A minibinder for a Savagea macro domain

A leucine set between glycines projects from a loop of the target, a macro domain-containing protein from Savagea. The binder is a helical miniprotein of 67 residues.

Target sequence: MIEYVNLDIFKSKADAIVNPVNTVGVMGAGLAKLFAERYPKMEKEYVQLCEDGKLRVGMLHWYESDDYWLVNFPTKAHYENLSKLAYIEAGLKTFVATYKNYPIESISFPQLGSGLGGLVWEDVRQLMERYLQDLPLHIYIHVPPFHDA

Starting binder: RELTPEEVKEYGEYMKERGFHLSPQEIRANFANYQRYMAKGELQPDFTPAEYLEALANAKIDEYFNQ

Co-folded model of the target and the binder:
């Protein structure tokens, strides 16, 4: 079940929150920068995975923090590149195939690839609904304007 | 409209001064999205492309959407 919410993703009540990342090990701008500031141990692990070639487009990095499962989701190959729908689709396919390995009943997604990544949100939204709509999870998609609910 | 090569360079330098390295393709794609949002009336009317890029890079674009 998908629910669109006007809530800051860091205020989510879900079990997991998704962090859009590249695969070269830099959380330097946008939402990823905020994740790095809040979760420095997660950032260190992500950097190591990228250096080892163990986080690529179509893979996901699950990290258990004190408050959420964090899901690092590649939307770019490099921080200077645009996001691509194919990268998002590959990550979504992996999410559908693997989420049951983790103890979650709910998850929050940002607008994947639609910030600095440059994708048009409506295109990404349709893709996300195609893969997520029928999953037995409570799925929150966080869209602006954000306000305390 | 499309940005001239000089305008792309100027936006790139503006963002670099603020600690963000955006490629020309990122600048062009995000300018196109800025124009789309402005045409739909979804952003505050006096919000500039430079402010849009900076707000995206700092994950603060939400503050500039209309209620």
């Amino acid at each position: 079940m998908i629910e669109y919410v006007n809530l800051d993703i860091f205020k989510s009540k879900a079990d997991a929150i998704v962090n859009p990342v590249n695969t070269v090990g830099v959380m330097g701008a946008g939402l990823a920068k905020l994740f790095a500031e809040r979760y420095p141990k997660m950032e260190k692990e992500y950097v190591q995975l990228c250096e080892d070639g163990k986080l690529r487009v179509g893979m996901l990095h699950w990290y258990e923090s004190d408050d959420y499962w964090l899901v690092n989701f590649p939307t770019k190959a490099h921080y200077e590149n645009l996001s691509k729908l194919a990268y998002i689709e590959a990550g979504l396919k992996t999410f559908v195939a693997t989420y049951k390995n983790y103890p979650i009943e709910s998850i929050s997604f940002p607008q994947l690839g639609s910030g600095l990544g440059g994708l048009v949100w409506e295109d990404v939204r349709q893709l996300m609904e195609r893969y997520l709509q029928d999953l037995p999870l409570h799925i929150y998609i966080h869209v602006p304007p954000f306000h305390d609910a | 409209r499309e940005l001239t090569p000089e305008e792309v360079k100027e936006y790139g330098e503006y963002m670099k001064e603020r600690g963000f390295h955006l490629s020309p393709q990122e600048i062009r794609a995000n300018f196109a999205n800025y124009q789309r949002y402005m045409a739909k009336g979804e952003l505050q009317p006096d919000f500039t492309p430079a402010e849009y890029l900076e707000a995206l890079a700092n994950a603060k674009i939400d503050e500039y959407f209309n209620q």

All structures and outcomes here are computed rather than measured, so every statement about binding is a prediction. The leucine is the target's Leu116, and the binder starts out with Leu22, Asn30 and Leu56 gathered around it. Each mutant is made from, and compared with, the best design so far, called the parent.

1. E42Y replaces a binder loop glutamate that has no steady contact with the target. Following this substitution, the target is predicted to be bound far worse than by the parent. The mutant has no reliable modelled pose, so there are no contacts to explain the loss. The starting design remains the parent.

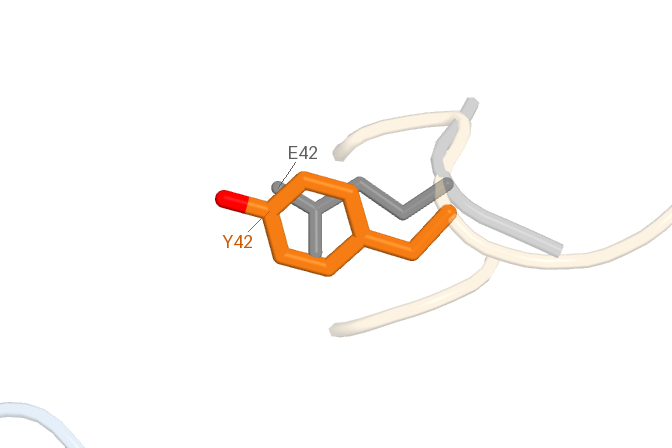
E42Y, with the mutant laid onto the parent's pose, the old side chain gray and the new one orange; target residues, blue in these close-ups, are too distant to be drawn. Only one of the repeated predictions is pictured each time, with dashes for its possible hydrogen bonds; the text goes by what most predictions agree on, which may be fewer bonds.

2. A59G+D62Y changes a loop alanine that rests on the target's Gly30 and Leu34, and a helix 4 aspartate lying against its Phe146. With both in place, the binder is predicted to bind better. Gly59 only grazes the target, while Tyr62 hydrogen-bonds to Gln111 and packs against that residue, Pro144 and Phe146. A phenol probably suits this largely nonpolar patch better than a carboxylate, though neither substitution is tested alone. Both are carried forward.

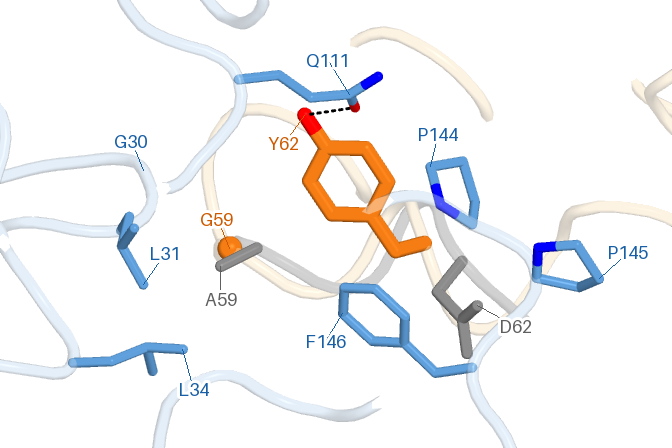
A59G+D62Y, with the target's Gly30, Leu31, Leu34, Gln111, Pro144, Pro145 and Phe146.

3. Y37F+L56W alters a helix 2 tyrosine that just brushes the target's Trp121 and a helix 3 leucine seated on its Gly115 and Leu116. The predicted outcome is a large loss of affinity. No dependable pose emerges. An indole may be too bulky for a position so close to the target's backbone, but the missing tyrosine hydroxyl could also matter. The parent stays.

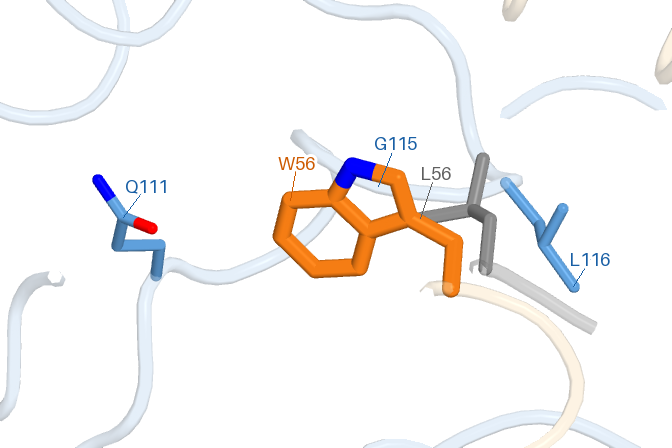
L56W, with the target's Gln111, Gly115 and Leu116.

4. E26M replaces a helix 2 glutamate that forms a salt bridge with the target's Lys76 and lies against Glu80 and Leu82. With this substitution, the binder's predicted hold tightens. Met26 gives up the salt bridge but touches the target's Glu80, Asn81, Leu82 and Leu116, and the binder's His21 now meets Glu80. A flexible nonpolar chain spanning the two leucines seems worth more than the ion pair, and removing an acid beside Glu80 may also help. This becomes the parent.

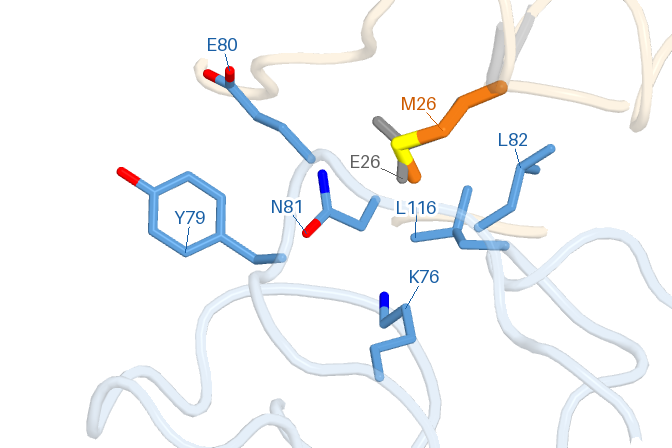
E26M, with the target's Lys76, Tyr79, Glu80, Asn81, Leu82 and Leu116.

5. E42Y is now made in the parent carrying Met26, Gly59 and Tyr62, where Glu42 still has no steady partner. Following the change, the target is expected to be bound worse. Tyr42 reaches the target's Phe146, as does the binder's Phe65. Tyr62, however, loses Phe146 and its hydrogen bond to Gln111, shifting to the target's Val143 and the backbone of His142. The new ring may be displacing one that was better placed. It is not kept.

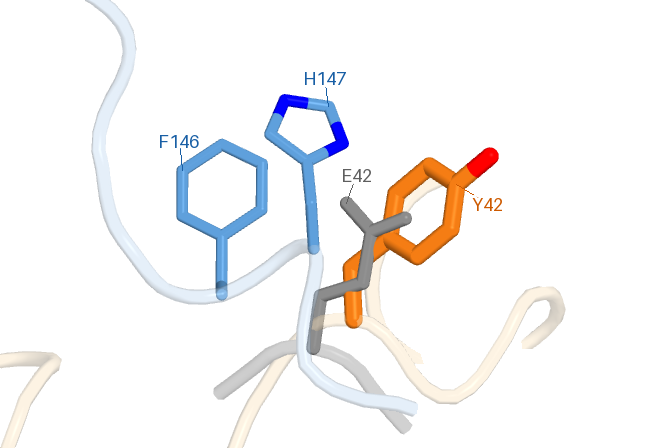
E42Y, with the target's Phe146 and His147.

6. F20D+F65M removes two binder loop phenylalanines, the first lying on the target's Ala29 and the second on its Pro144 and Pro145. With these in place, the binder is expected to bind far worse. Met65 still covers both prolines, but Asp20 finds no lasting contact. Despite some new contacts elsewhere, the binder's His21, Asn30 and Tyr62 lose their packing against Glu80, Leu116 and Phe146, respectively. A charge is probably a poor partner for Ala29, although either substitution could contribute. Both are dropped.

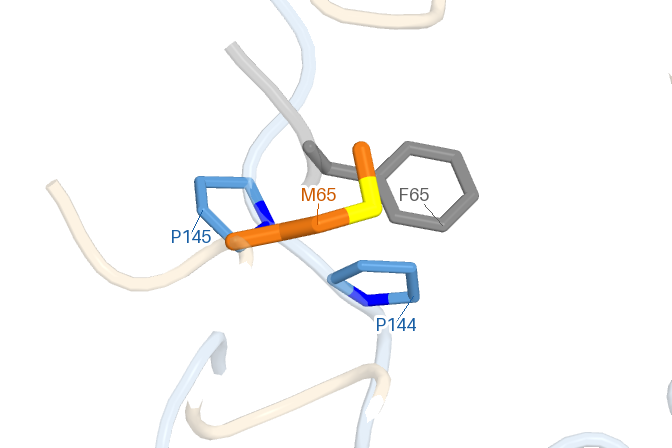
F65M, with the target's Pro144 and Pro145.

7. Y37M+L56F changes the tyrosine at the edge of the target's Trp121 and the leucine on its Gly115 and Leu116. The prediction is a large drop in affinity. Phe56 keeps the leucine's partners, and Met37 reaches the target's Phe146. New contacts appear with the target's Leu34, Glu80 and Pro144, but the binder's Met26 leaves Leu82 and its Asn30 loses a hydrogen bond to the Leu116 backbone. As with tryptophan, a ring at 56 may crowd this loop, but Tyr37 is replaced in both mutants too. The parent is retained.

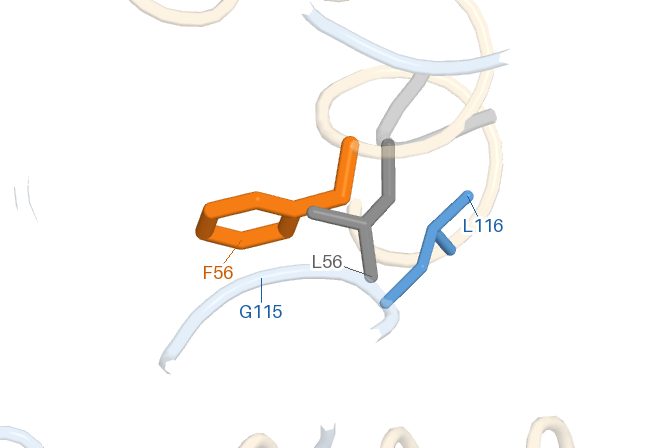
L56F, with the target's Gly115 and Leu116.

8. N33H+A57P alters two residues that bond to the target's main chain. Asn33 hydrogen-bonds to Gly118 and Leu119, while Ala57 makes a backbone-to-backbone bond with Gly30 and touches Leu116. With this pair, the modelled hold loosens greatly, and the binder cannot be placed with confidence. Proline lacks an amide hydrogen and may distort helix 3, while histidine may not reproduce the asparagine's bonding geometry. Neither is adopted.

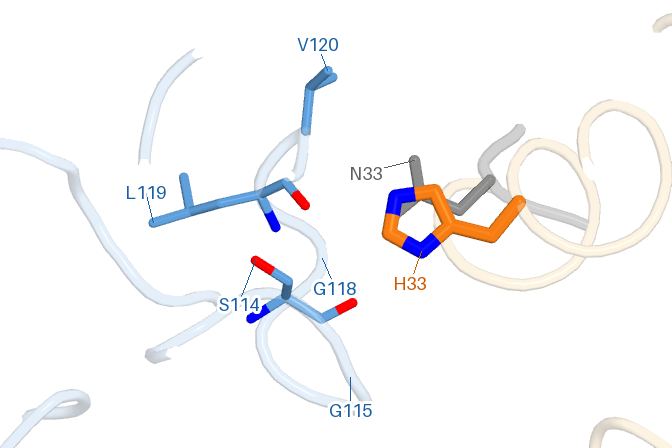
N33H, with the target's Ser114, Gly115, Gly118, Leu119 and Val120.

9. F20M changes only the phenylalanine on the target's Ala29. Following this substitution, the target is predicted to be bound less well than by the parent. Met20 still packs against Ala29, so the contacts alone do not explain the result. A rigid, flat ring may cover this small residue better than a flexible chain does. Phe20 stays.

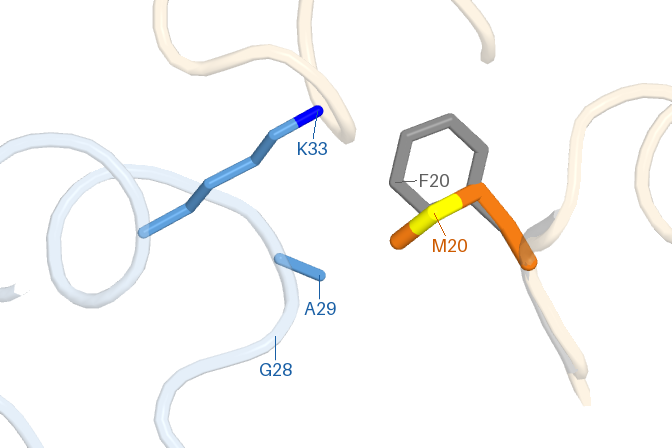
F20M, with the target's Gly28, Ala29 and Lys33.

10. Q25S shortens a helix 2 glutamine that leans on the target's Leu82. With serine in place, the binder is predicted to bind about the same. Ser25 hardly reaches Leu82, which suggests that the glutamine's contact adds little, perhaps because the binder's Met26 and Ala29 already cover that leucine. The parent is unchanged.

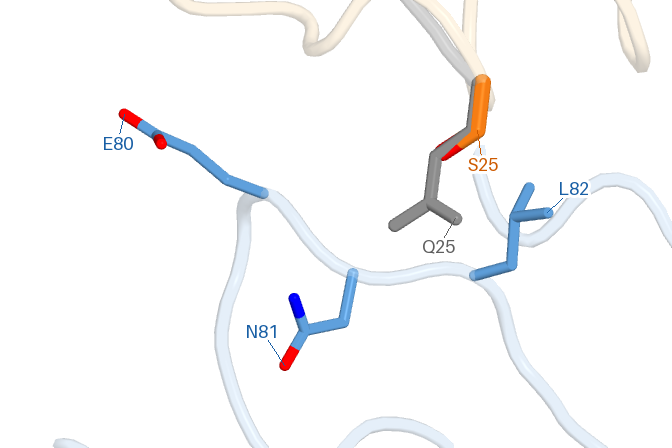
Q25S, with the target's Glu80, Asn81 and Leu82.

11. S23N+Y37E replaces a loop serine hydrogen-bonded to the backbone of the target's Glu80, together with the tyrosine near its Trp121. The computed outcome is a large loss of affinity. Asn23 preserves the hydrogen bond, Glu37 makes no stable contact, and the binder's His21 loses Glu80. Every mutant lacking Tyr37 has fared much worse, so it may support the binder's own fold, but each also carries another substitution. This pair is set aside.

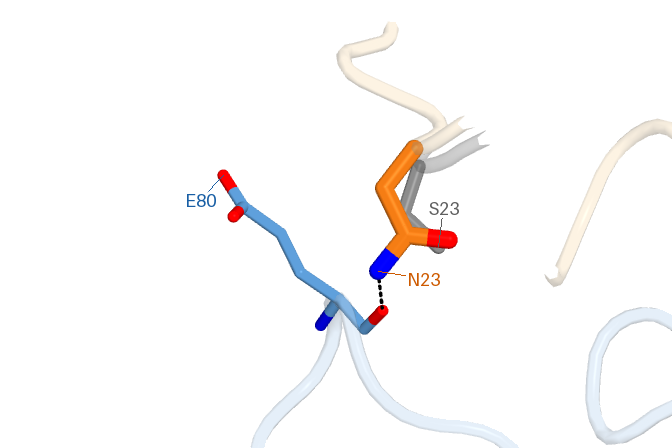
S23N, with the target's Glu80.

12. F20Y+A57L adds a hydroxyl to the ring on the target's Ala29 and enlarges the alanine that meets its Gly30 and Leu116. With both changes, the predicted hold weakens. Tyr20 keeps Ala29 and gains a hydrogen bond to the target's Lys33, and Leu57 retains the alanine's contacts. Yet the binder's Leu22 and Asn30 no longer pack against Leu116, and His21 loses Glu80. Extra bulk at either position may shift the binder enough to outweigh the new bond. The parent stands.

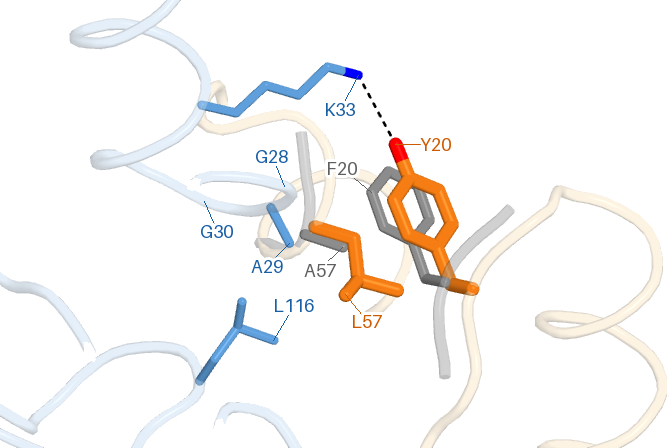
F20Y+A57L, with the target's Gly28, Ala29, Gly30, Lys33 and Leu116.

13. F20H+Q25L changes the binder residues lying on the target's Ala29 and Leu82, respectively. Following these substitutions, the target is expected to be bound worse. His20 only skims Gly28 and Ala29, and Leu25 scarcely meets Leu82. Since position 25 tolerates serine and methionine alone at 20 is costly, the smaller, more polar ring is the likelier cause, though this mutant does not separate the two. Neither is carried forward.

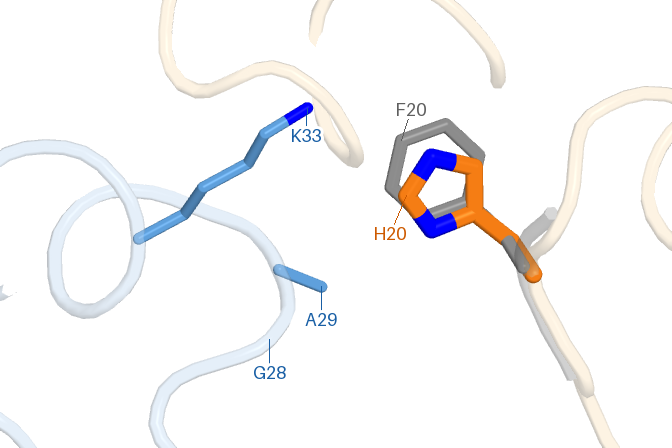
F20H, with the target's Gly28, Ala29 and Lys33.

14. P49F+N66V replaces a helix 3 proline with no steady target contact and a loop asparagine that just reaches the target's Pro145. With these in place, the binder is expected to bind better. Phe49 also has no steady contact, and Val66 touches Pro145 only lightly, so the contacts do not account for the gain. An effect on the binder's own conformation is possible, from either substitution. This mutant becomes the parent.

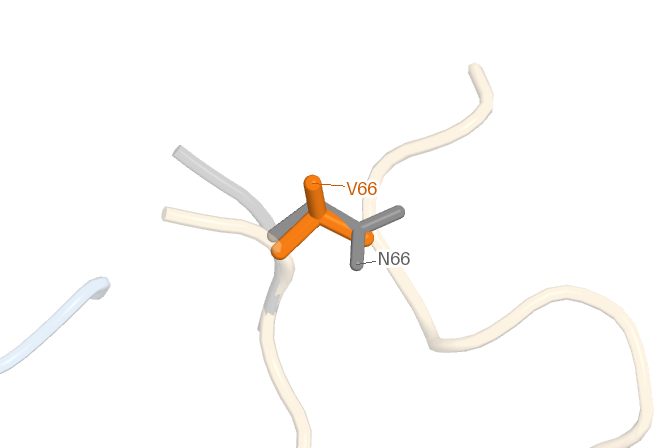
N66V, with no target residue close enough to be drawn.

15. N33S+R36V shortens two helix 2 residues, the asparagine bonded to the backbone of the target's Gly118 and Leu119 and an arginine lying against its Val120. The predicted result is a steep fall in affinity. Neither new residue keeps a steady contact, and the binder's Met26 and Asn30 lose their packing against Asn81 and Leu116, respectively. Both side chains are probably too short to reach the loop, though their shares of the loss are unknown. The parent is kept.

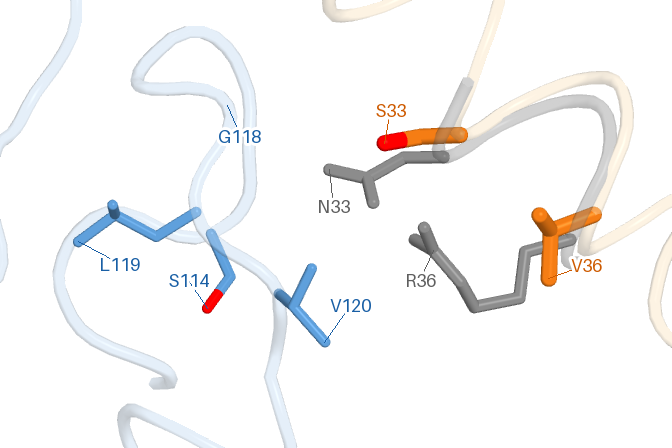
N33S+R36V, with the target's Ser114, Gly118, Leu119 and Val120.

16. N30E+A57H replaces the asparagine that packs against the target's Leu116 and hydrogen-bonds to its backbone, and the alanine whose main chain bonds to Gly30. With this pair, the computed hold is far looser, and no trustworthy pose is found. Glutamate cannot donate a side-chain hydrogen bond as asparagine can, and histidine may crowd the close approach to Gly30. Either could be responsible, and both are dropped.

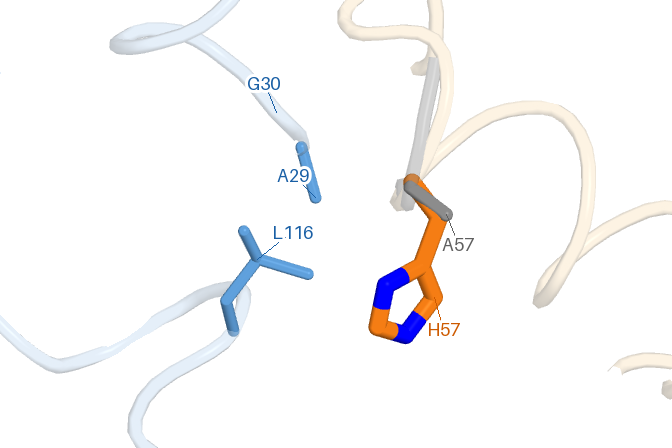
A57H, with the target's Ala29, Gly30 and Leu116.

The best design overall is mutant 14, which differs from the start by E26M+P49F+A59G+D62Y+N66V. It is predicted to bind far better than the starting binder, with a confidently modelled interface.

Final binder: RELTPEEVKEYGEYMKERGFHLSPQMIRANFANYQRYMAKGELQPDFTFAEYLEALANGKIYEYFVQ

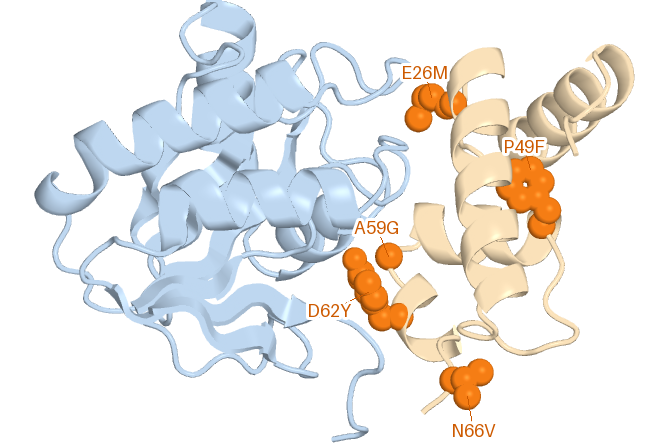
The whole final complex, with the target pale blue, the binder pale orange and the side chains that differ from the start shown as orange spheres.

The predictions favor a binder that surrounds the target's Leu116 with aliphatic side chains, here Leu22, Met26 and Leu56. Methionine at 26, which also reaches the target's Leu82, is preferred to a salt-bridging glutamate. Polar contacts go mainly to the target's backbone, from the binder's Ser23 to Glu80, Asn30 to Leu116, Asn33 to Gly118 and Leu119, and the Ala57 main chain to Gly30. The modelling supports keeping both asparagines, a small residue at 57 and the long Arg36 on the target's Val120, although that evidence comes from double mutants.

On the flanks, the predictions favor aromatic rings: Phe20 on the target's Ala29, Tyr62 between its Gln111 and Phe146, and Phe65 over its Pro144 and Pro145. Position 25 tolerates a small side chain, while Gly59, Phe49 and Val66 arrive in favorable pairs with no clear interface role. The predictions argue against tyrosine at 42 and, less certainly, against rings at 56, bulk or proline at 57, and replacing Tyr37. An added contact tends not to pay in these models when it disturbs those already made around Leu116 or Phe146.